# Reshaping a nanobody against an Amblyomma lipocalin

The surface this nanobody covers is a stretch of β-strands flanked by loops, where charged side chains lie beside hydrophobic ones. It belongs to a lipocalin/cytosolic fatty-acid binding domain-containing protein from Amblyomma ticks.

Target sequence: MLTMLTVALSLFSLVSSKSSNAQNIPYEEDPVHFHEQYILHVVTINERLYTKSRNHQTSSHYRCQSADMIERISDTEYKYKLRARNGNQSTDPYVEHKAYAKLFKTGKHSDYNAASITMLNSIDPSLRRVSGSGPGTLHEVHTTMKLMTMNDKETCFVFVVETGGNQKQCEILMTATTAAENIPEQCKKVYEKECLGPYLTLYDNTCQ

Starting nanobody: EVQLVESGGGLVQAGGSLRLSCVASGIDVAVRVLAWYRQPPGNERDWVATIMGRDTFYADSVKGRFTVSRDNAKNTLYLQMNSLEPEDTATYYCWDDLDDIWGQGTLVTVSS

The predicted pose of the binder on its target:
């Protein structure tokens, strides 16, 4: 399946047969950690954010996945340019497309901690065209991301992605200026403790 | 500002061929997700084809007959339409995903 869904930072394909066991309040919903979870601090970053690593496989062959906030539509709605390289070579072409992030609160959060990511996917002819108030909505895909933690310098971010599966899946984002460095300890610590699976690294020094 | 300008439409007999062009300015077609749509008379706008990086995708109704391509040096998107059928009669539009910009369209009429 080669869709724009497999290239986006917020998209998820489940190939794991193993589920996690979460008997207590999840990290992303535990009030002890709410002070690490102000997603407004992420969406106000004007710098490109790279997906450094994730703990789950997708069918995507894309590398160097990144997001730029390009327009604040409202206090809770932001337009992003999503960018990825179609291949392993530094000369392979990049693809750019849009996404919308709509912020909301989950559980007992009093501040925004989550985003609903919406993308148009125009390549699946089985999807129904949806009429709306703007240009015709052709094919939309929605996913939810919850901010689990970020470091004090606001250069790394660990998100959990919810797609209706029974396994916690995570992504580490880093600012463009720090993406070549090691993952900061705060993000590494939370990722290793709360997420399952390996470090599948999508960034290297050939990313542009 | 982004502009997309379609051309190459016209009247063609069933079984014939046409090539549509979409000349872009203000964007780089090499990196954009670009698509062709068509609006048959009195109907909704339907997806036809998409180009994304090296990948191309087609609606079932046009597979094997239509080919989407681009010329990065001319900043132009193409739709080669072969084995045209009367049901292909429509106004054809090109579309840029990132900026959500449409061209003004070019009319294709396929007579039986």
């Amino acid at each position: 399946m080669l869709t724009m869904l497999t290239v986006a930072l917020s998209l998820f394909s489940l190939v794991s047969s193993k589920s996690s066991n979460a008997q207590n309040i999840p990290y992303e919903e535990d009030p002890v950690h709410f002070h690490e979870q102000y997603i407004l601090h992420v969406v106000t970053i004007n710098e490109r954010l790279y997906t450094k690593s994730r703990n789950h496989q997708t069918s995507s062959h894309y590398r160097c996945q990144s997001a730029d906030m390009i327009e604040r539509i409202s206090d809770t709605e932001y337009k992003y340019k999503l960018r990825a390289r179609n291949g392993n070579q530094s000369t392979d072409p990049y693809v750019e497309h849009k996404a919308y992030a709509k912020l909301f609160k989950t559980g007992k959060h009093s501040d925004y901690n989550a985003a609903s990511i919406t993308m148009l996917n125009s390549i699946d002819p089985s999807l129904r065209r949806v009429s709306g108030s703007g240009p015709g909505t052709l094919h939309e895909v929605h996913t939810t991301m919850k901010l689990m933690t970020m470091n004090d310098k606001e250069t790394c971010f660990v998100f959990v992605v919810e797609t209706g599966g029974n396994q916690k899946q995570c992504e580490i984002l880093m600012t463009a200026t720090t993406a070549a460095e090691n993952i900061p300890e705060q993000c590494k610590k939370v990722y290793e403790k709360e997420c399952l699976g390996p470090y599948l690294t999508l960034y290297d020094n050939t990313c542009q | 500002e982004v502009q997309l300008v379609e051309s190459g439409g016209g009247l063609v007999q069933a079984g014939g061929s046409l090539r549509l062009s979409c000349v872009a300015s203000g964007i780089d077609v090499a990196v954009r997700v670009l698509a062709w749509y068509r609006q048959p008379p009195g109907n909704e706008r339907d997806w036809v084809a998409t180009i994304m990086g090296r990948d191309t995708f087609y609606a079932d109704s046009v597979k094997g007959r239509f080919t989407v391509s681009r010329d990065n040096a001319k900043n132009t998107l193409y739709l080669q339409m072969n084995s045209l059928e009367p049901e292909d009669t429509a106004t054809y539009y090109c579309w840029d995903d990132l900026d959500d910009i449409w061209g003004q369209g070019t009319l294709v009429t396929v007579s039986s």

Numbering runs sequentially along each chain, without an antibody scheme. All structures and binding effects here, however believable, are computed rather than measured.

At the start, the binder's CDR1 and CDR3 loops hydrogen-bond to the backbone of the target strand carrying E96 and K98, while CDR2 reaches target P93, V95 and I123. Each candidate modifies the running best, initially this starting design.

## Candidate 1: R32Y + D55S

Binder R32 in CDR1 only grazes target E96, and D55 in CDR2 brushes target Y62 and N86. With both replaced, predicted binding is much weaker. No reliable pose emerges, which such light original contacts do not explain.

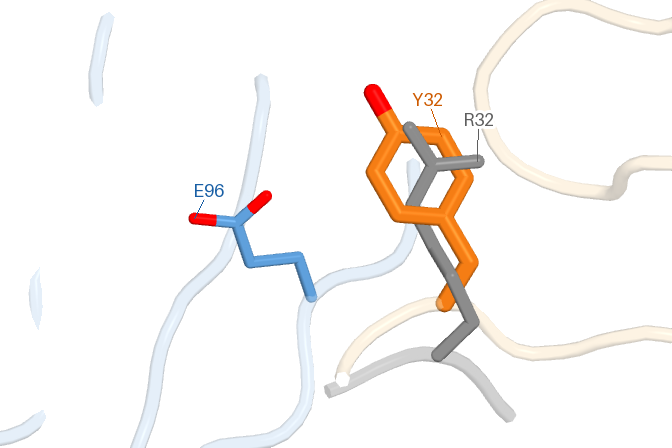
R32Y beside target E96, with the old side chain gray, the new one orange and the target blue. These views use one predicted model apiece and draw its polar contacts as dashes; the description keeps to bonds found in a majority of the models.

## Candidate 2: G53R + L98K

Binder G53 in CDR2 lightly touches target N86 and V95. L98 in CDR3 rests against target K81 and K98, with a backbone hydrogen bond to K79. This pair underperforms badly in silico and has no dependable placement. A lysine among target lysines may be repelled, though the arginine could also be responsible.

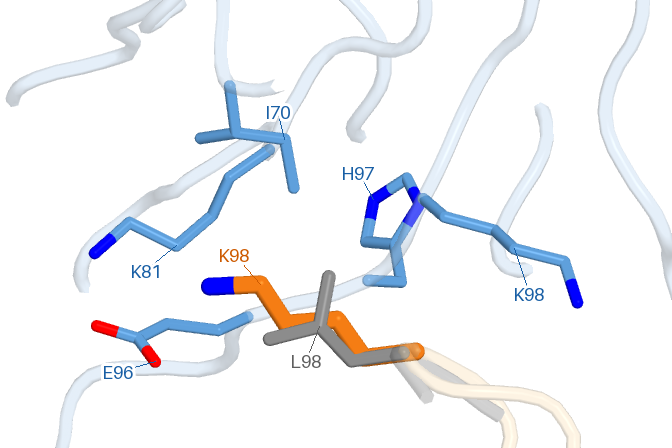
L98K laid onto the earlier pose, near target I70, K81 and K98.

## Candidate 3: R54Y + L98F

Binder R54 in CDR2 forms a salt bridge with target D92 and contacts N86 and P93, while L98 lies against the target lysines. The modelled interaction gets stronger, making this the running best.

Y54 hydrogen-bonds to target D92 and rests on P93. F98 spreads across target I70, K81, E96, H97 and K98, although binder D97 loses its hydrogen bonds to K98. Broader packing by either ring may outweigh that loss.

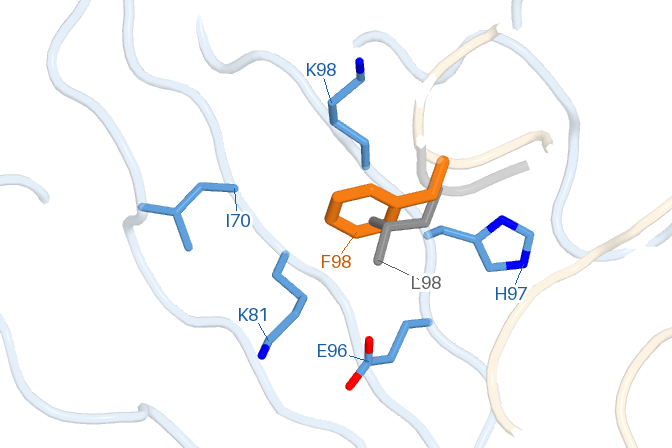
L98F among target I70, K81, E96, H97 and K98.

## Candidate 4: V31R + T50S + Y54T + D97T

Binder V31 lies against target Y94 and E96, and Y54 against D92 and P93. T50 now has no lasting contact, and D97 skims target H97, L120 and N121. Predicted binding becomes far weaker.

S50 and T54 gain hydrogen bonds, and R31 forms a salt bridge with target E96 but approaches the positive R83. Repulsion and lost packing may cancel these polar gains.

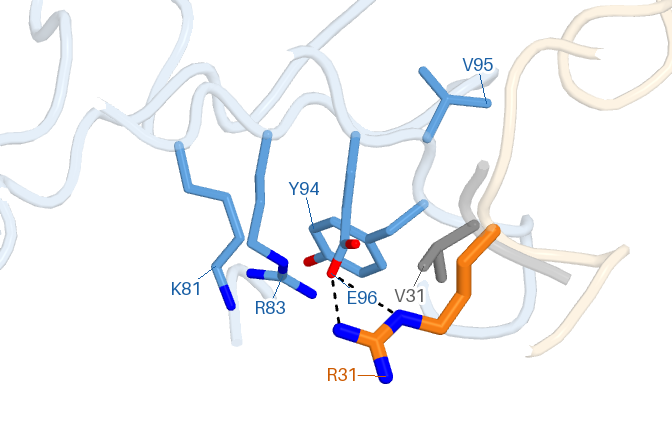
V31R with target R83, Y94 and E96.

## Candidate 5: F98H

Binder F98 covers the target patch around I70, K81 and K98. Changing it alone makes the modelled interaction much weaker, leaving no trustworthy pose. Histidine's smaller, more polar ring probably suits isoleucine and the lysines' hydrocarbon stems poorly.

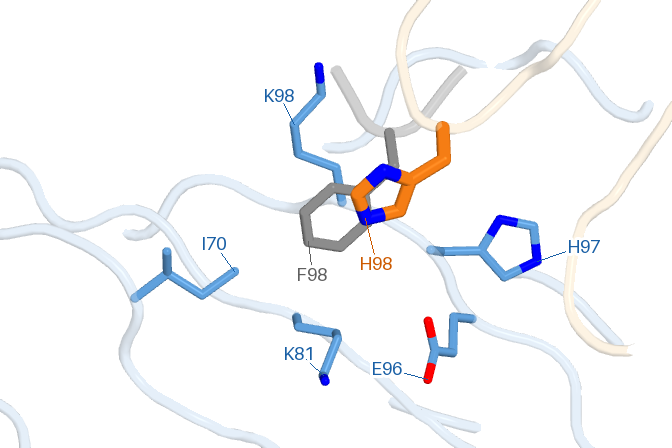
F98H facing target I70, K81 and K98.

## Candidate 6: M52F + Y54L + D55S + F98L

In CDR2, M52 touches target V95 and I123, Y54 meets D92 and P93, and D55 hydrogen-bonds to N86. Binder F98, on the lysine patch, reverts to leucine. The combination outperforms the running best in silico and replaces it.

In a shifted pose, F52 meets target V95 and H97, L54 keeps P93, S55 has no stable partner, and L98 recovers its original contacts. Binder R32 gains a salt bridge with target E96. Better hydrophobic fit in CDR2 is plausible, but no single change can claim the credit.

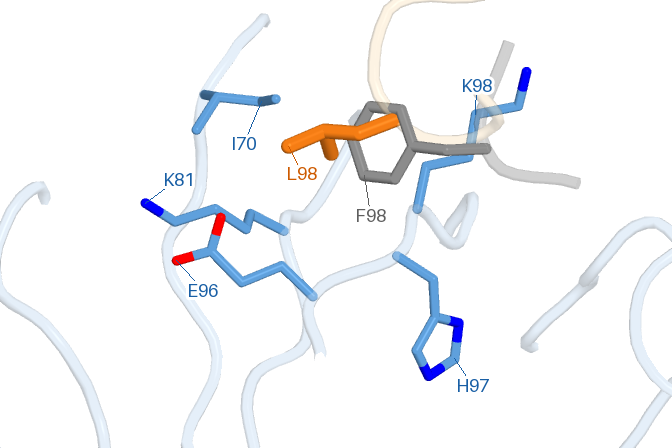
F98L beside target I70, K81 and K98.

## Candidate 7: L54G + L98I

Binder L54 covers target P93, and L98 leans on target K81 and K98. Predicted binding is weaker. The pose moves, with I98 touching target K81, E96, H97 and K98 while G54 holds nothing steadily. Uncovering P93 or branching nearer the backbone at 98 may be the cost.

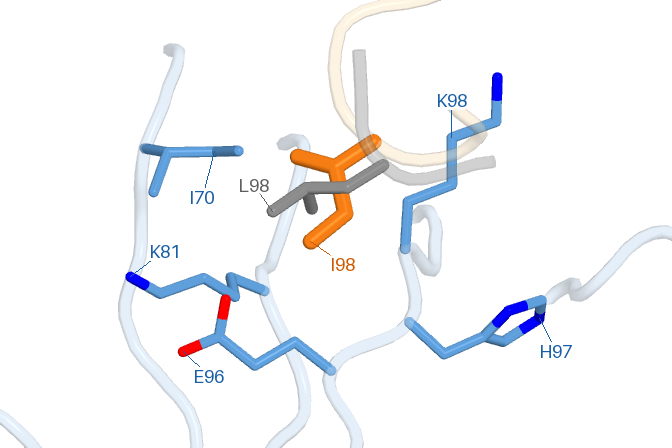
L98I with target K81, E96, H97 and K98.

## Candidate 8: A30P + F52Y

Binder A30 in CDR1 grazes target Y94, and F52 sits on target V95 and H97. This candidate underperforms in silico. Y52 keeps both partners and adds target I123, but binder L54 leaves P93. The added hydroxyl or the rigid proline may disturb how the loops settle.

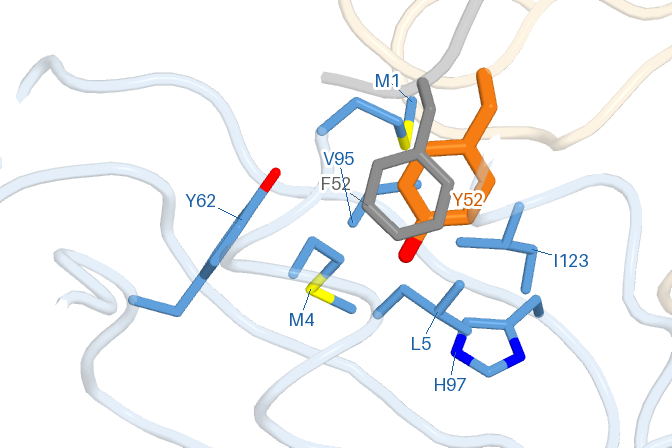
F52Y near target V95, H97 and I123.

## Candidate 9: L54P + F57E

In CDR2, L54 and F57 rest on target prolines P93 and P125, respectively. The modelled interaction gets weaker. P54 meets target N86 and E57 forms a salt bridge with target R128, but the binder shifts, carrying F52 from V95 and H97 to P125. The new charge pair apparently cannot repay the lost strand packing.

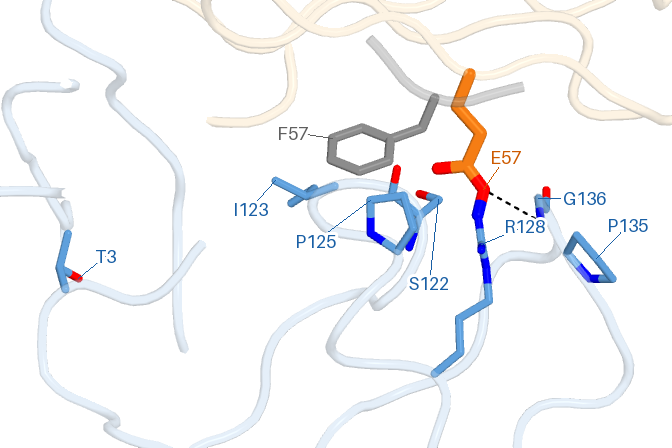
F57E with target S122, P125 and R128.

## Candidate 10: F52W + D97W

Binder F52 contacts target V95 and H97, while D97 touches H97 and hydrogen-bonds with K98. With two tryptophans, predicted binding is much weaker. W97 contacts target H97, K98 and L127, but in the altered pose W52 merely brushes I123. Together, the rings may be too bulky for this strand.

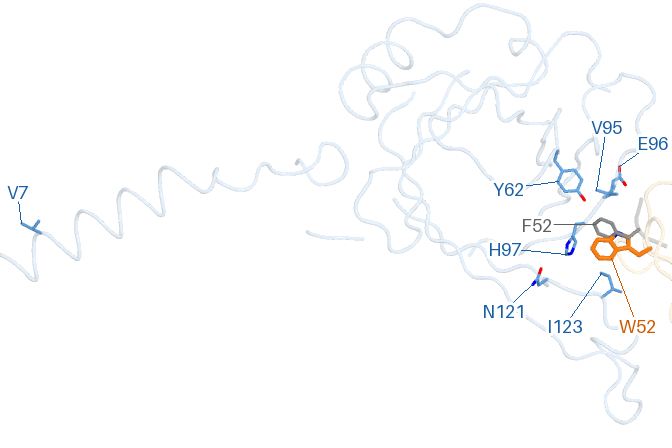
F52W near target V95, H97 and I123.

## Candidate 11: V29I + V31T + F52I + L98M

Binder V29 has no stable contact. V31 meets target Y94 and E96, F52 meets V95 and H97, and L98 meets the lysines. The set underperforms by a wide margin in silico.

As the pose shifts, T31 adds a hydrogen bond to target E96, I52 trades H97 for S122, and M98 lacks the backbone bond to K79. Either loss could contribute.

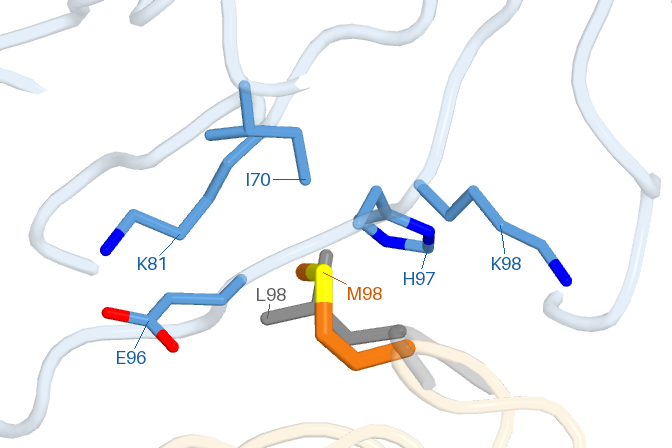
L98M against target K81, E96, H97 and K98.

## Candidate 12: Y58Q + D100Y

Binder Y58 in CDR2 has no regular target partner, and D100 in CDR3 now only skims target K98. The modelled interaction gets far weaker. Neither replacement adds contacts, the pose moves, and binder D97 gains a salt bridge with K98. These contacts leave the result unexplained.

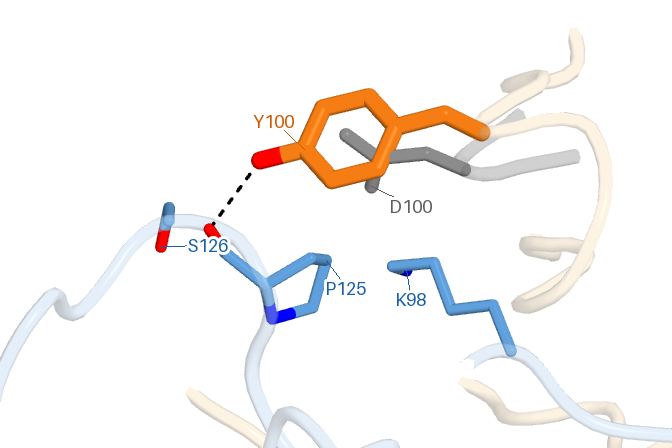
D100Y with target K98, P125 and S126.

## Candidate 13: T50L

Binder T50 in CDR2 makes no lasting target contact. With leucine there, predicted binding is stronger, and this becomes the running best.

L50 reaches target L120 and L138. Binder F52 also gains L120, D97 forms a salt bridge with target K98, and L98 adds H97. Because the change stands alone, it earns the credit, probably by filling a hydrophobic gap that the short, polar threonine leaves open.

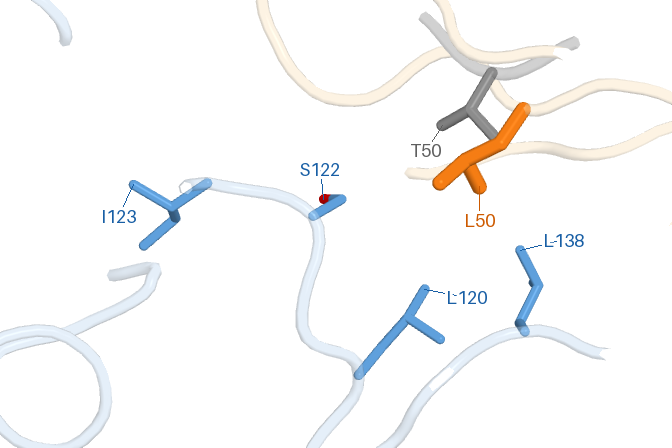
T50L among target L120, S122, I123 and L138.

## Candidate 14: F57L + L98F + D99E + D100L

Binder F57 rests on target S122, and L98 on K81, H97 and K98. D99 and D100 graze target K79 and K98, respectively. The candidate underperforms heavily in silico, with no credible pose. Phenylalanine at 98 is tolerated in candidate 3, so the accompanying changes or the altered surroundings may be responsible.

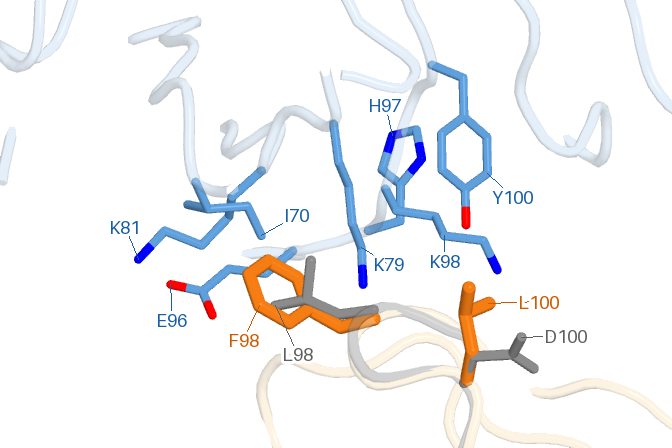
L98F + D100L laid onto the earlier pose, near target K79, K81 and K98.

## Candidate 15: R32I + V33I + Y58M + D99E

In CDR1, R32 pairs with the charge of target E96, and V33 touches H97. Binder Y58 lacks a steady partner, and D99 brushes target K79. Predicted binding is far weaker, and the binder cannot be placed reliably. Removing the salt bridge or crowding H97 could contribute.

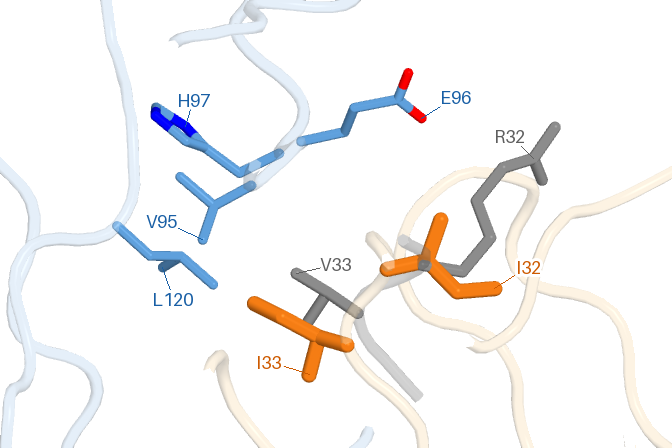
R32I + V33I beside target V95, E96, H97 and L120.

## Candidate 16: V31R + F52L + L54R + L98F

Binder V31, F52, L54 and L98 sit around target Y94, V95, P93 and K98, respectively. The modelled interaction gets much weaker, with no convincing pose. Arginine at 31 may again approach target R83, though its effect is never isolated.

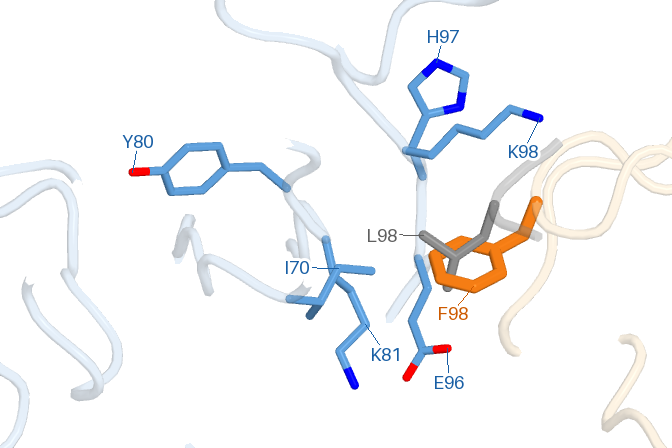
L98F with target I70, K81, H97 and K98.

## The resulting design

Candidate 13 is the overall best, with predicted binding far stronger than at the start and a confidently modelled interface. It carries T50L + M52F + R54L + D55S.

Final sequence: EVQLVESGGGLVQAGGSLRLSCVASGIDVAVRVLAWYRQPPGNERDWVALIFGLSTFYADSVKGRFTVSRDNAKNTLYLQMNSLEPEDTATYYCWDDLDDIWGQGTLVTVSS

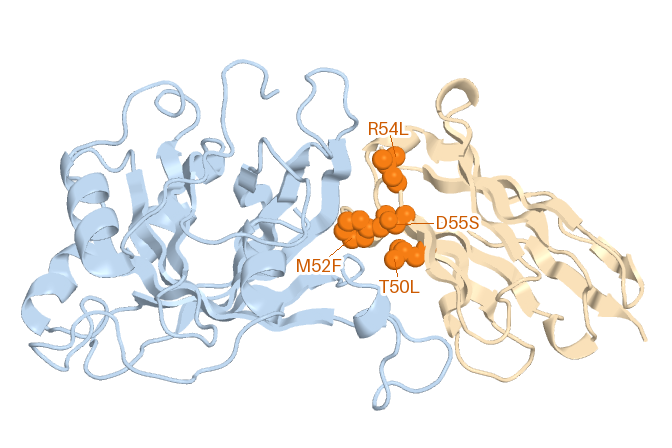
The final complex, with the target pale blue, the binder pale orange and side chains that differ from the start as orange spheres.

## What this target wants from a binder

The predictions favor backbone hydrogen bonds to the target's strands, surrounded by well-fitted hydrophobic side chains. Binder V31, D97 and L98 supply those bonds to target E96, K98 and K79, respectively. Binder R32 and D97 add salt bridges to E96 and K98, and framework W47 holds the target loop around G136.

In CDR2, the clearest preference is leucine at 50, facing target L120 and L138. Phenylalanine at 52 over V95 and H97, and leucine at 54 over P93, are supported only by combined changes. Binder position 98 favors leucine or, in some settings, phenylalanine.

The predictions argue directly against histidine at 98. More tentatively, they disfavor positive charges at 31 or 98, replacing F52, and trading hydrophobic packing for extra polar contacts.